The starting design is a 123-residue nanobody that sits against the strands and neighboring loops of an amino acid-binding protein from Bacillota. All structures and binding outcomes here come from structure prediction, and none has been measured in an assay.

Target sequence: MMKQLSVFAENKKGAINDITKELADANINLYALLTNDSSAFAIVRMIVSDTEKAQEILKKQYLTHLDSVLAVRVSNEVGSLNRLLEDVKECNINIDYLYTTFGWDTPQPIMLIHCEEEEELEISLKNKGYDLM

Starting nanobody: QVQLQESGGGLVQAGDSLRLSCAASGRTFSDNIIGWFRQAPGKEREFVAASFDDSMVADSVKGRFTISRNNAKNTVYLQMNSLKPEDTAVYYCVAVSIIFPNIDLLDGEFAYWGQGTQVTVSS

A model of the two together, with the target as the first chain:
């Protein structure tokens, strides 16, 4: 399981730039990012090098939320993502959302997965031989 | 979908207080940021306050407005104290879902707006 920081910013020009500048000024690395825009707020979901420090800084200007996500290293081969998703489907678990990054210490893709049954999914994928972070 | 019903608007004098309510129905209330925006005539809609794990109010109303949440009643309240004529606006409740299947949704929208309630502050 990895910690994810969600930040809710008014949907106006430069909001993501402002957030990433705050992190850069605090020497916090951004490892993964997913944004979703609505007519009211953008949701900026992040994996960062220091989650608690990032939240302390950003909660001064933004609503924030801490969550956990499953992080799965996959091989960089054709079909690796599809095989993972087939294995998740076999667990009868619905994915809320997912996004990808590359490992900050290896060149392998990392799949970041949020679902209600994250602990069950983690056990199932470990039993199937996946490399979980 | 979340459906929203605002109430509590009206005409008051400067210095008075009002409490706006936003009752949510439909999908899981706890998975939504509930907030307030306002729009004065001829101006763009502006953020007022929002509630989720914590709460936040706009700098222009800090110290005068507070937001609170009653999860048992699926309701968010905006307490507006020390009202000023510049607070005159239509106040909109908004719900923003934080959990949505990004591969299942085709309409692209995850914010749901109420119809608005008028607040008028006379001097």
């Amino acid at each position: 399981m990895m910690k994810q920081l969600s930040v809710f910013a008014e949907n106006k020009k430069g909001a993501i730039n402002d957030i990433t500048k705050e992190l850069a000024d605090a020497n916090i690395n951004l490892y993964a990012l997913l944004t979703n825009d609505s007519s009211a707020f953008a949701i900026v979901r992040m994996i960062v090098s220091d989650t608690e420090k990032a939240q302390e800084i950003l909660k001064k200007q933004y609503l924030t939320h801490l969550d956990s996500v499953l992080a799965v290293r996959v091989s960089n081969e054709v079909g690796s993502l599809n095989r993972l998703l087939e294995d998740v489907k076999e667990c009868n678990i619905n994915i809320d959302y997912l996004y990808t990054t590359f490992g900050w210490d290896t060149p392998q893709p990392i799949m970041l997965i949020h679902c209600e049954e994250e602990e069950e999914l983690e056990i199932s994928l470990k039993n199937k031989g996946y490399d979980l972070m | 979908q979340v459906q929203l019903q605002e109430s509590g608007g009206g005409l008051v004098q400067a210095g008075d207080s009002l409490r706006l309510s936003c009752a949510a129905s439909g999908r899981t209330f706890s998975d939504n940021i509930i907030g307030w925006f306002r729009q004065a005539p001829g101006k763009e809609r502006e953020f007022v306050a929002a509630s989720f794990d914590d709460s936040m109010v706009a700098d222009s109303v800090k110290g005068r407005f507070t937001i609170s949440r009653n999860n048992a009643k699926n309701t968010v309240y905006l307490q507006m104290n020390s009202l000023k004529p510049e607070d005159t606006a239509v106040y909109y409740c908004v719900a923003v879902s934080i959990i949505f299947p990004n591969i299942d949704l085709l309409d692209g929208e995850f914010a749901y707006w109420g119809q608005g309630t008028q607040v008028t502050v006379s001097s």

Numbering runs sequentially along each chain, with no antibody scheme. The binder's I33, F37, F47, A50 and V96 gather around target F41, while CDR2 rests on target Q61 through H65. CDR3 stretches across target F8, N36, I43 and R45 to target D96 through L98, and the binder's E109 and W113 hydrogen bond to target S39. Every edit is in the binder, and each mutant is compared with the baseline, meaning the best design so far.

The first mutant is I99V, in CDR3, where the isoleucine lies against target D96. Predicted affinity is essentially unchanged, so the baseline stays. Valine only grazes target D96 and H114. A hydrocarbon has little to offer a carboxylate, so the lost contact was probably worth little.

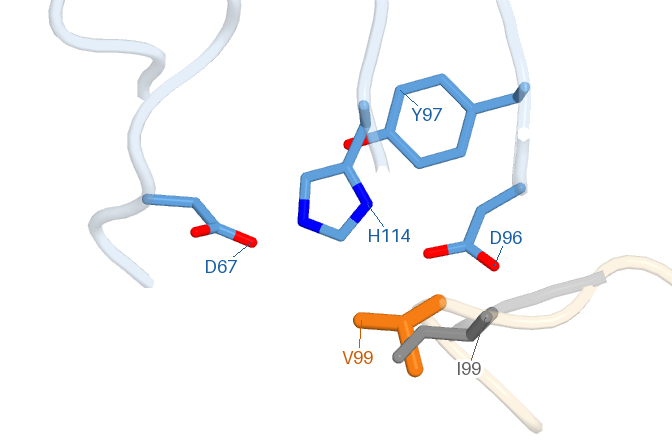
I99V near target D96 and H114, with the old side chain gray, the new one orange and target residues blue. Here and below, any dashes link polar atoms that lie close in one sampled model; a bond that most other predictions lack is treated as absent in the text.

D54H changes a CDR2 aspartate that just brushes target L63. The calculation has no real preference, and the edit is dropped. Histidine rests against target K59 and L63 and hydrogen bonds to target T64, while the binder's F52 loses target F8. The gains and the loss may cancel.

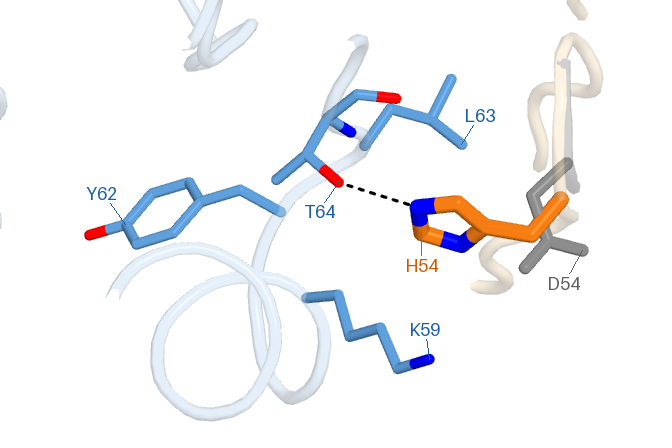
D54H with target K59, L63 and T64.

In CDR1, I33P replaces a side chain touching target F8 and F41. This is expected to make little difference, and I33 stays. Proline keeps only F8, but the binder's F52 and V96 pick up target L63 and I43, respectively, which may compensate.

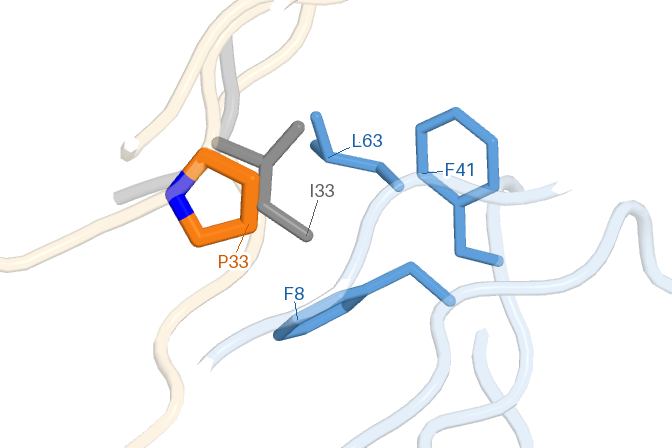
I33P with target F8, F41 and L63.

The next mutant combines V96Y and S97L in CDR3. The valine leans on target F41, and the serine is only marginally in contact with target I43. The pair is strongly disfavored by the calculation and is discarded. No reliable pose emerges. Two larger side chains may overcrowd the base of the loop, though neither can be blamed individually.

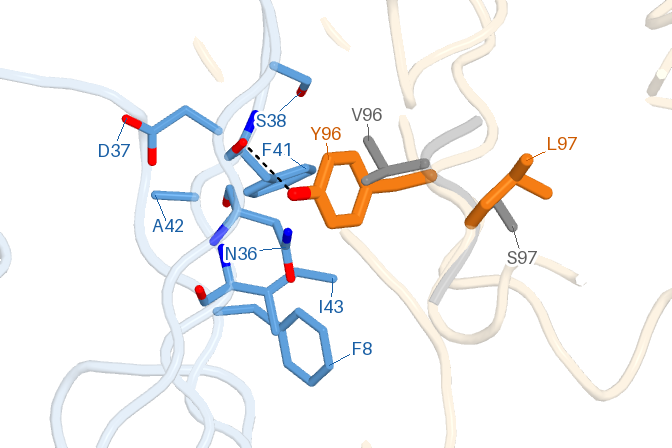
V96Y and S97L with target F8, F41 and I43.

A111E alters a late CDR3 alanine that skims the target's S38, S39 and A40 loop. Predicted affinity increases, and this becomes the baseline. Glutamate hydrogen bonds to both target serines and the S39 backbone, taking over from the binder's E109, while the binder's F100 gains target D37, S38 and I43. A carboxylate is a natural partner for hydroxyls and backbone NH groups, which likely explains the gain.

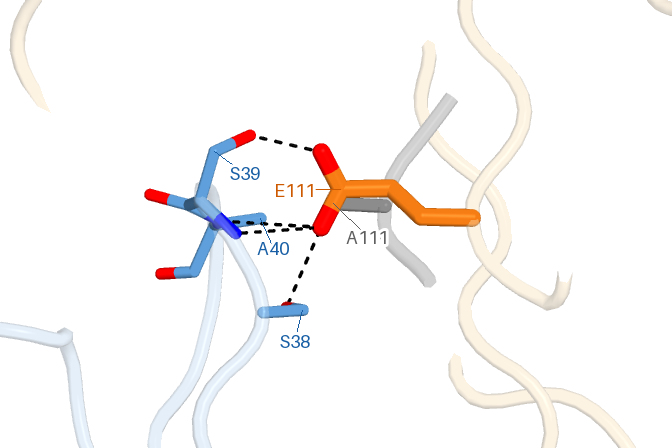
A111E with target S38, S39 and A40.

E111W swaps that glutamate, with its bonds to target S38 and S39, for tryptophan. The edit is expected to hurt badly, so E111 stays. The model cannot place the binder with confidence. Presumably a bulky indole cannot substitute for the carboxylate at this polar loop.

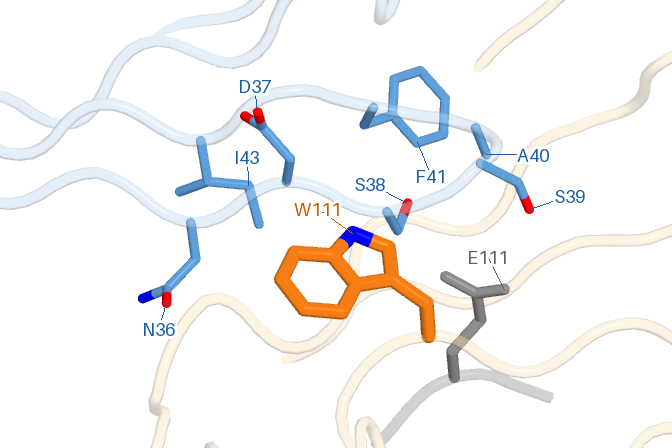
E111W with the target stretch from N36 to F41.

S51V and I99N come together. The CDR2 serine lightly touches target L63, and I99 still lies against target D96. This mutant is predicted to bind more tightly, and both edits join the baseline. Each new residue keeps much the same contact as the old one. Elsewhere, the binder's M56 trades target Q61 for F41, and its D53 loses a hydrogen bond to target H65. An amide plausibly suits the aspartate better than a hydrocarbon does, but the credit cannot be divided.

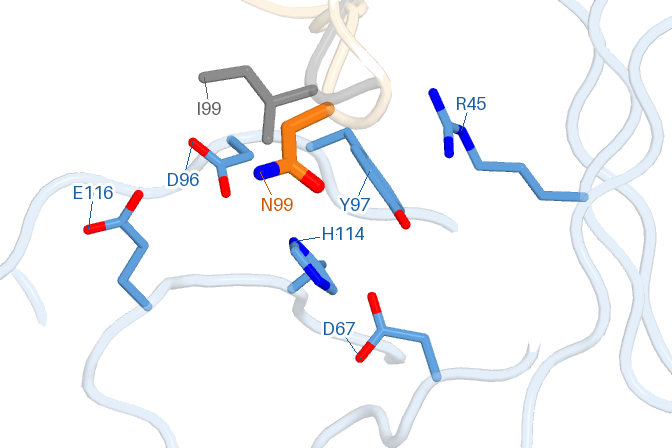
I99N among target R45, D67, D96, H114 and E116.

E111Y replaces the glutamate, which now bonds to the target A40 backbone as well as both serines. Predicted affinity decreases sharply, and the baseline holds. Tyrosine makes only glancing contact with target S39. Its hydroxyl apparently cannot reproduce the carboxylate's network from the end of a rigid ring.

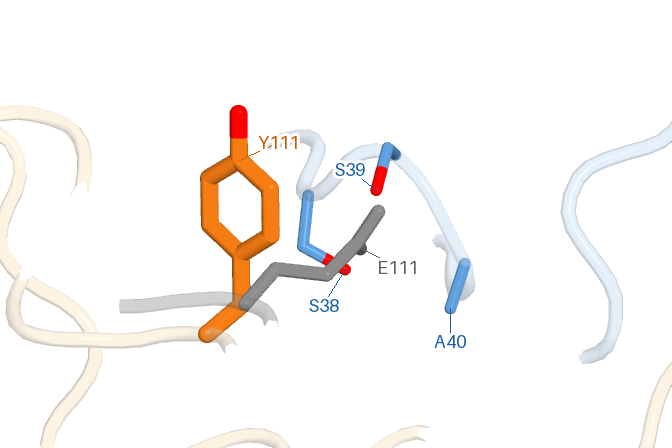
E111Y with target S38, S39 and A40.

I98V trims a CDR3 residue that touches target F8 and H65 and bonds through its backbone to target R45. The edit is favored by the calculation and carried forward. Valine keeps all those contacts, while the binder's N99 reaches target H114, its L106 reaches target N94, and its N102 pairs backbone to backbone with target D96. The smaller side chain may let CDR3 settle more snugly.

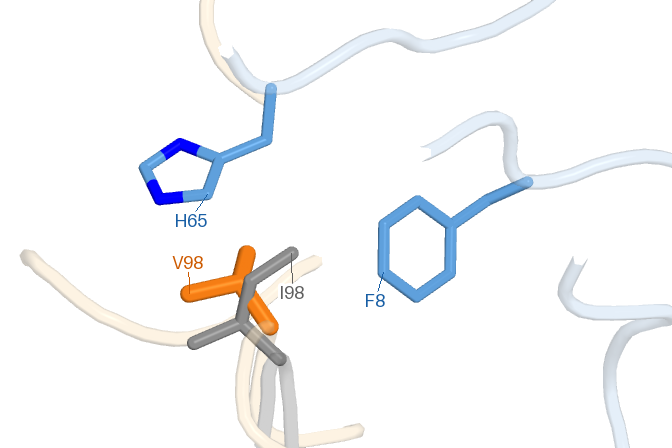
I98V with target F8 and H65.

F100V shrinks a CDR3 residue whose ring rests on target S38 and I43 and whose backbone bonds to target R45. It is predicted to diminish binding and is not kept. Valine holds I43 and R45 but misses S38, and the binder's P101 loses its backbone bond to target N36. The ring probably fills space that helps position its neighbors.

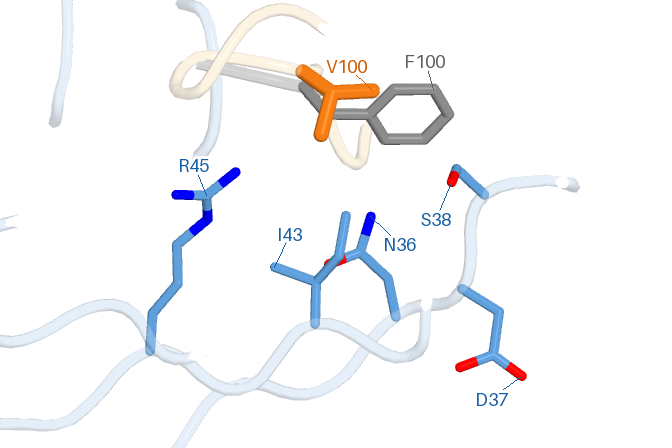
F100V with target N36, S38, I43 and R45.

Further along CDR3 comes N102R. The asparagine touches target N36 and Y97 and bonds to the backbones of target D96 and L98. The mutant is predicted to bind much more weakly, so N102 stays. Arginine forms a salt bridge with target D96, but the L98 bond disappears and the backbone pairing with D96 passes to the binder's I103. The new charge pair seems a poor trade for a compact amide that keeps the loop in register.

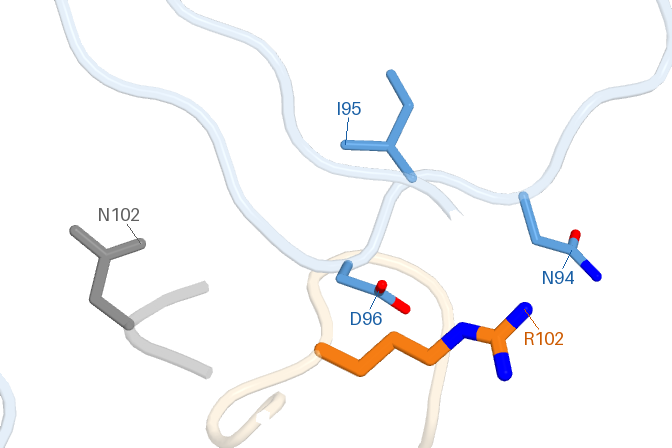
N102R with target N94, I95 and D96, with the old binder laid onto the new pose.

L106P changes a CDR3 leucine lying across target N94, I95 and D96. Predicted affinity decreases, and the edit is rejected. Proline has no lasting contact with the target, and the binder's P101 and N102 lose their backbone bonds to target N36 and D96. Lost packing and a more constrained backbone could both contribute.

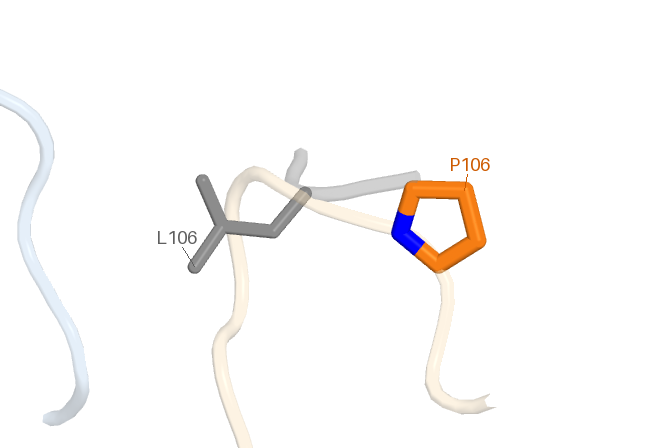
L106P, with the old binder laid onto the new pose and no target residue near enough to draw.

V96T and F100T are tested together, replacing the valine on target F41 and the ring on target S38 and I43. The calculation strongly disfavors them, leaving the baseline in place. The pose shifts: T96 has no stable partner, T100 keeps only its backbone bond to target R45, and the binder's I33 and A50 lose target F41. Small polar side chains likely serve these hydrophobic spots poorly, though their separate costs are unknown.

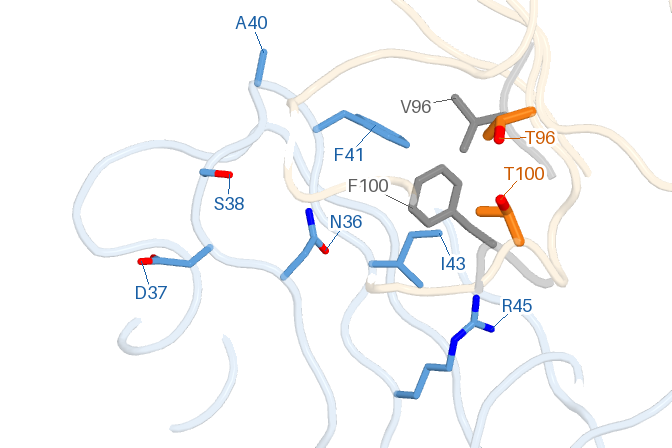
V96T and F100T with target S38, F41, I43 and R45.

N99Y replaces the asparagine that sits against target D96 and H114. It is expected to hurt considerably and is set aside. Tyrosine touches target H65 and H114 but leaves D96, and the binder's P101 and N102 again lose their backbone bonds to target N36 and D96. The ring may be too large to fit without displacing the loop.

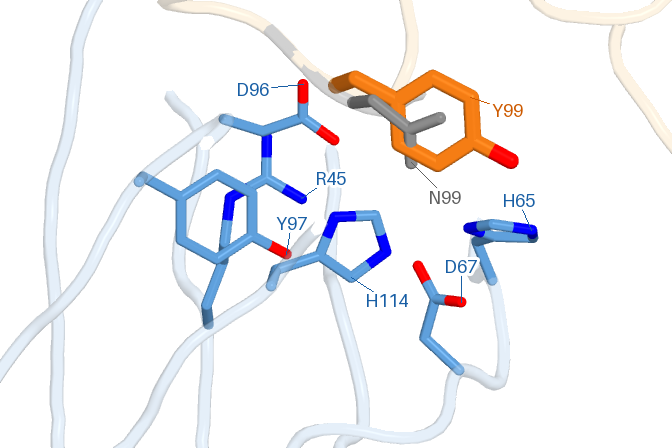
N99Y with target H65, D96 and H114.

E111S shortens the glutamate that grips target S38 through A40. This is predicted to diminish binding greatly, so E111 remains. Serine still bonds to target S38 and the S39 and A40 backbones, but loses the S39 side chain, and the binder's I33 loses target F41 and L63. With so much retained, the contacts only partly explain the size of the drop. The missing negative charge may matter.

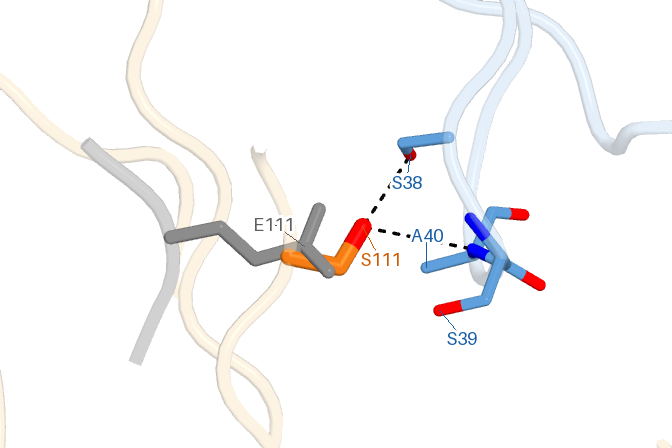
E111S with target S38, S39 and A40.

Another mutant pairs I103L with E111W. The CDR3 isoleucine touches target I95, Y97 and L98, and the glutamate bonds to the target's serine loop. Predicted affinity falls steeply, and neither edit is adopted. Leucine loses target Y97, while tryptophan lies on target S38 and S39 without hydrogen bonding. Since E111W alone was strongly disfavored on an earlier baseline, this says little about I103L.

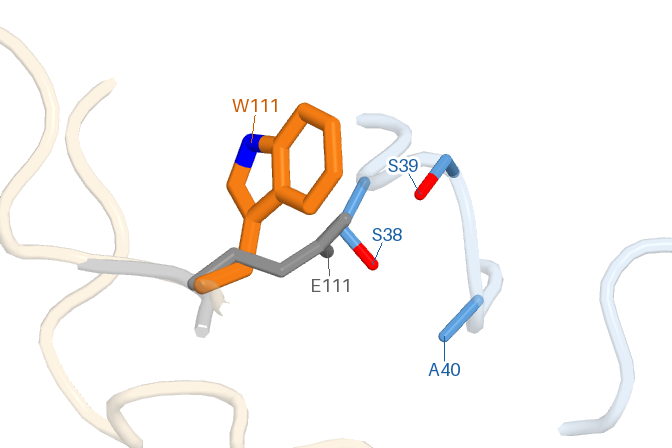
E111W with target S38, S39 and A40.

F100A with E111D removes the ring from target S38 and I43 and shortens the acid bonded to target S38 through A40. The combination is predicted to bind more weakly and is not carried forward. Aspartate preserves the hydrogen bonds, whereas alanine keeps only the backbone bond to target R45. Given the F100V result, the missing ring is the likelier cause, but aspartate is never tested alone.

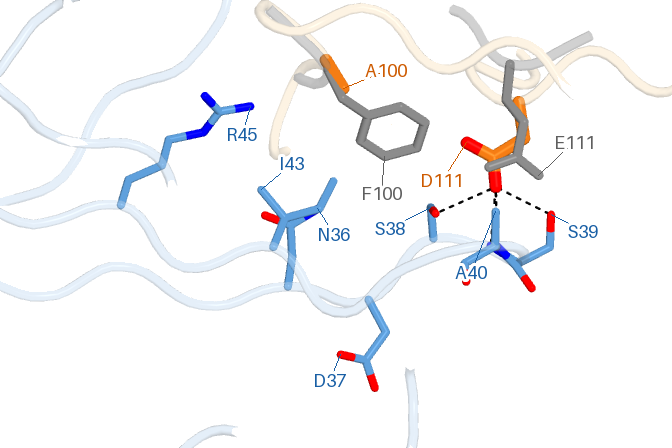
F100A and E111D with target S38, S39, A40, I43 and R45.

N99D turns the amide beside target D96 and H114 into an acid. The edit is disfavored by the calculation, so N99 stays. Aspartate still touches target H114 but sits close to target D67, D96 and E116. Since the shape hardly changes, charge repulsion is the likely reason.

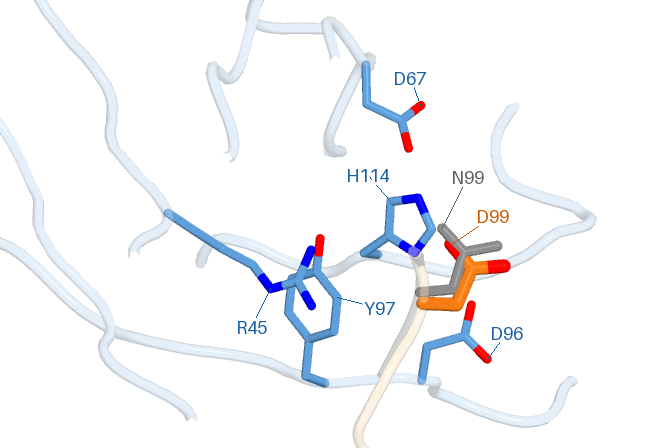
N99D with target D67, D96 and H114.

The best design overall carries S51V, I98V, I99N and A111E. It has a confidently modelled interface and is predicted to bind much more tightly than the starting nanobody.

Final sequence: QVQLQESGGGLVQAGDSLRLSCAASGRTFSDNIIGWFRQAPGKEREFVAAVFDDSMVADSVKGRFTISRNNAKNTVYLQMNSLKPEDTAVYYCVAVSVNFPNIDLLDGEFEYWGQGTQVTVSS

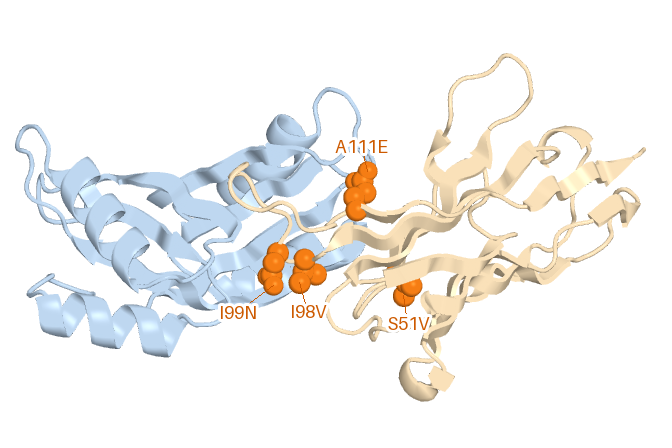
The final complex, with the target pale blue, the binder pale orange and the side chains that differ from the start as orange spheres.

For this target, the predictions favor a hydrophobic cradle around its F41 and F8, with a closely fitted CDR3 alongside. The binder's I33, F47, A50, M56 and V96 surround target F41. Valine is preferred to isoleucine at binder position 98, and the phenylalanine at 100 does better over target S38 and I43 than valine does. Both mutants that alter binder V96 fare poorly, though each carries a second edit.

The clearest polar preference is for glutamate at binder position 111, facing the hydroxyls and backbone of target S38 through A40. Aspartate can make the same hydrogen bonds in the model, but aromatics and serine are strongly disfavored. On the target's N94 through L98 side, the predictions favor keeping the binder's N102 for its bonds to the backbone and L106 for packing, and disfavor arginine and proline at those respective positions.

Binder position 99, beside the target's acidic patch, is best kept modest in size and uncharged, avoiding aspartate and tyrosine. Extra contacts alone are a poor guide: neither the hydrogen bonds from binder H54 nor the salt bridge from binder R102 improves predicted binding. The calculation tends to favor side chains that leave CDR3's backbone bonds to target N36, R45 and D96 intact.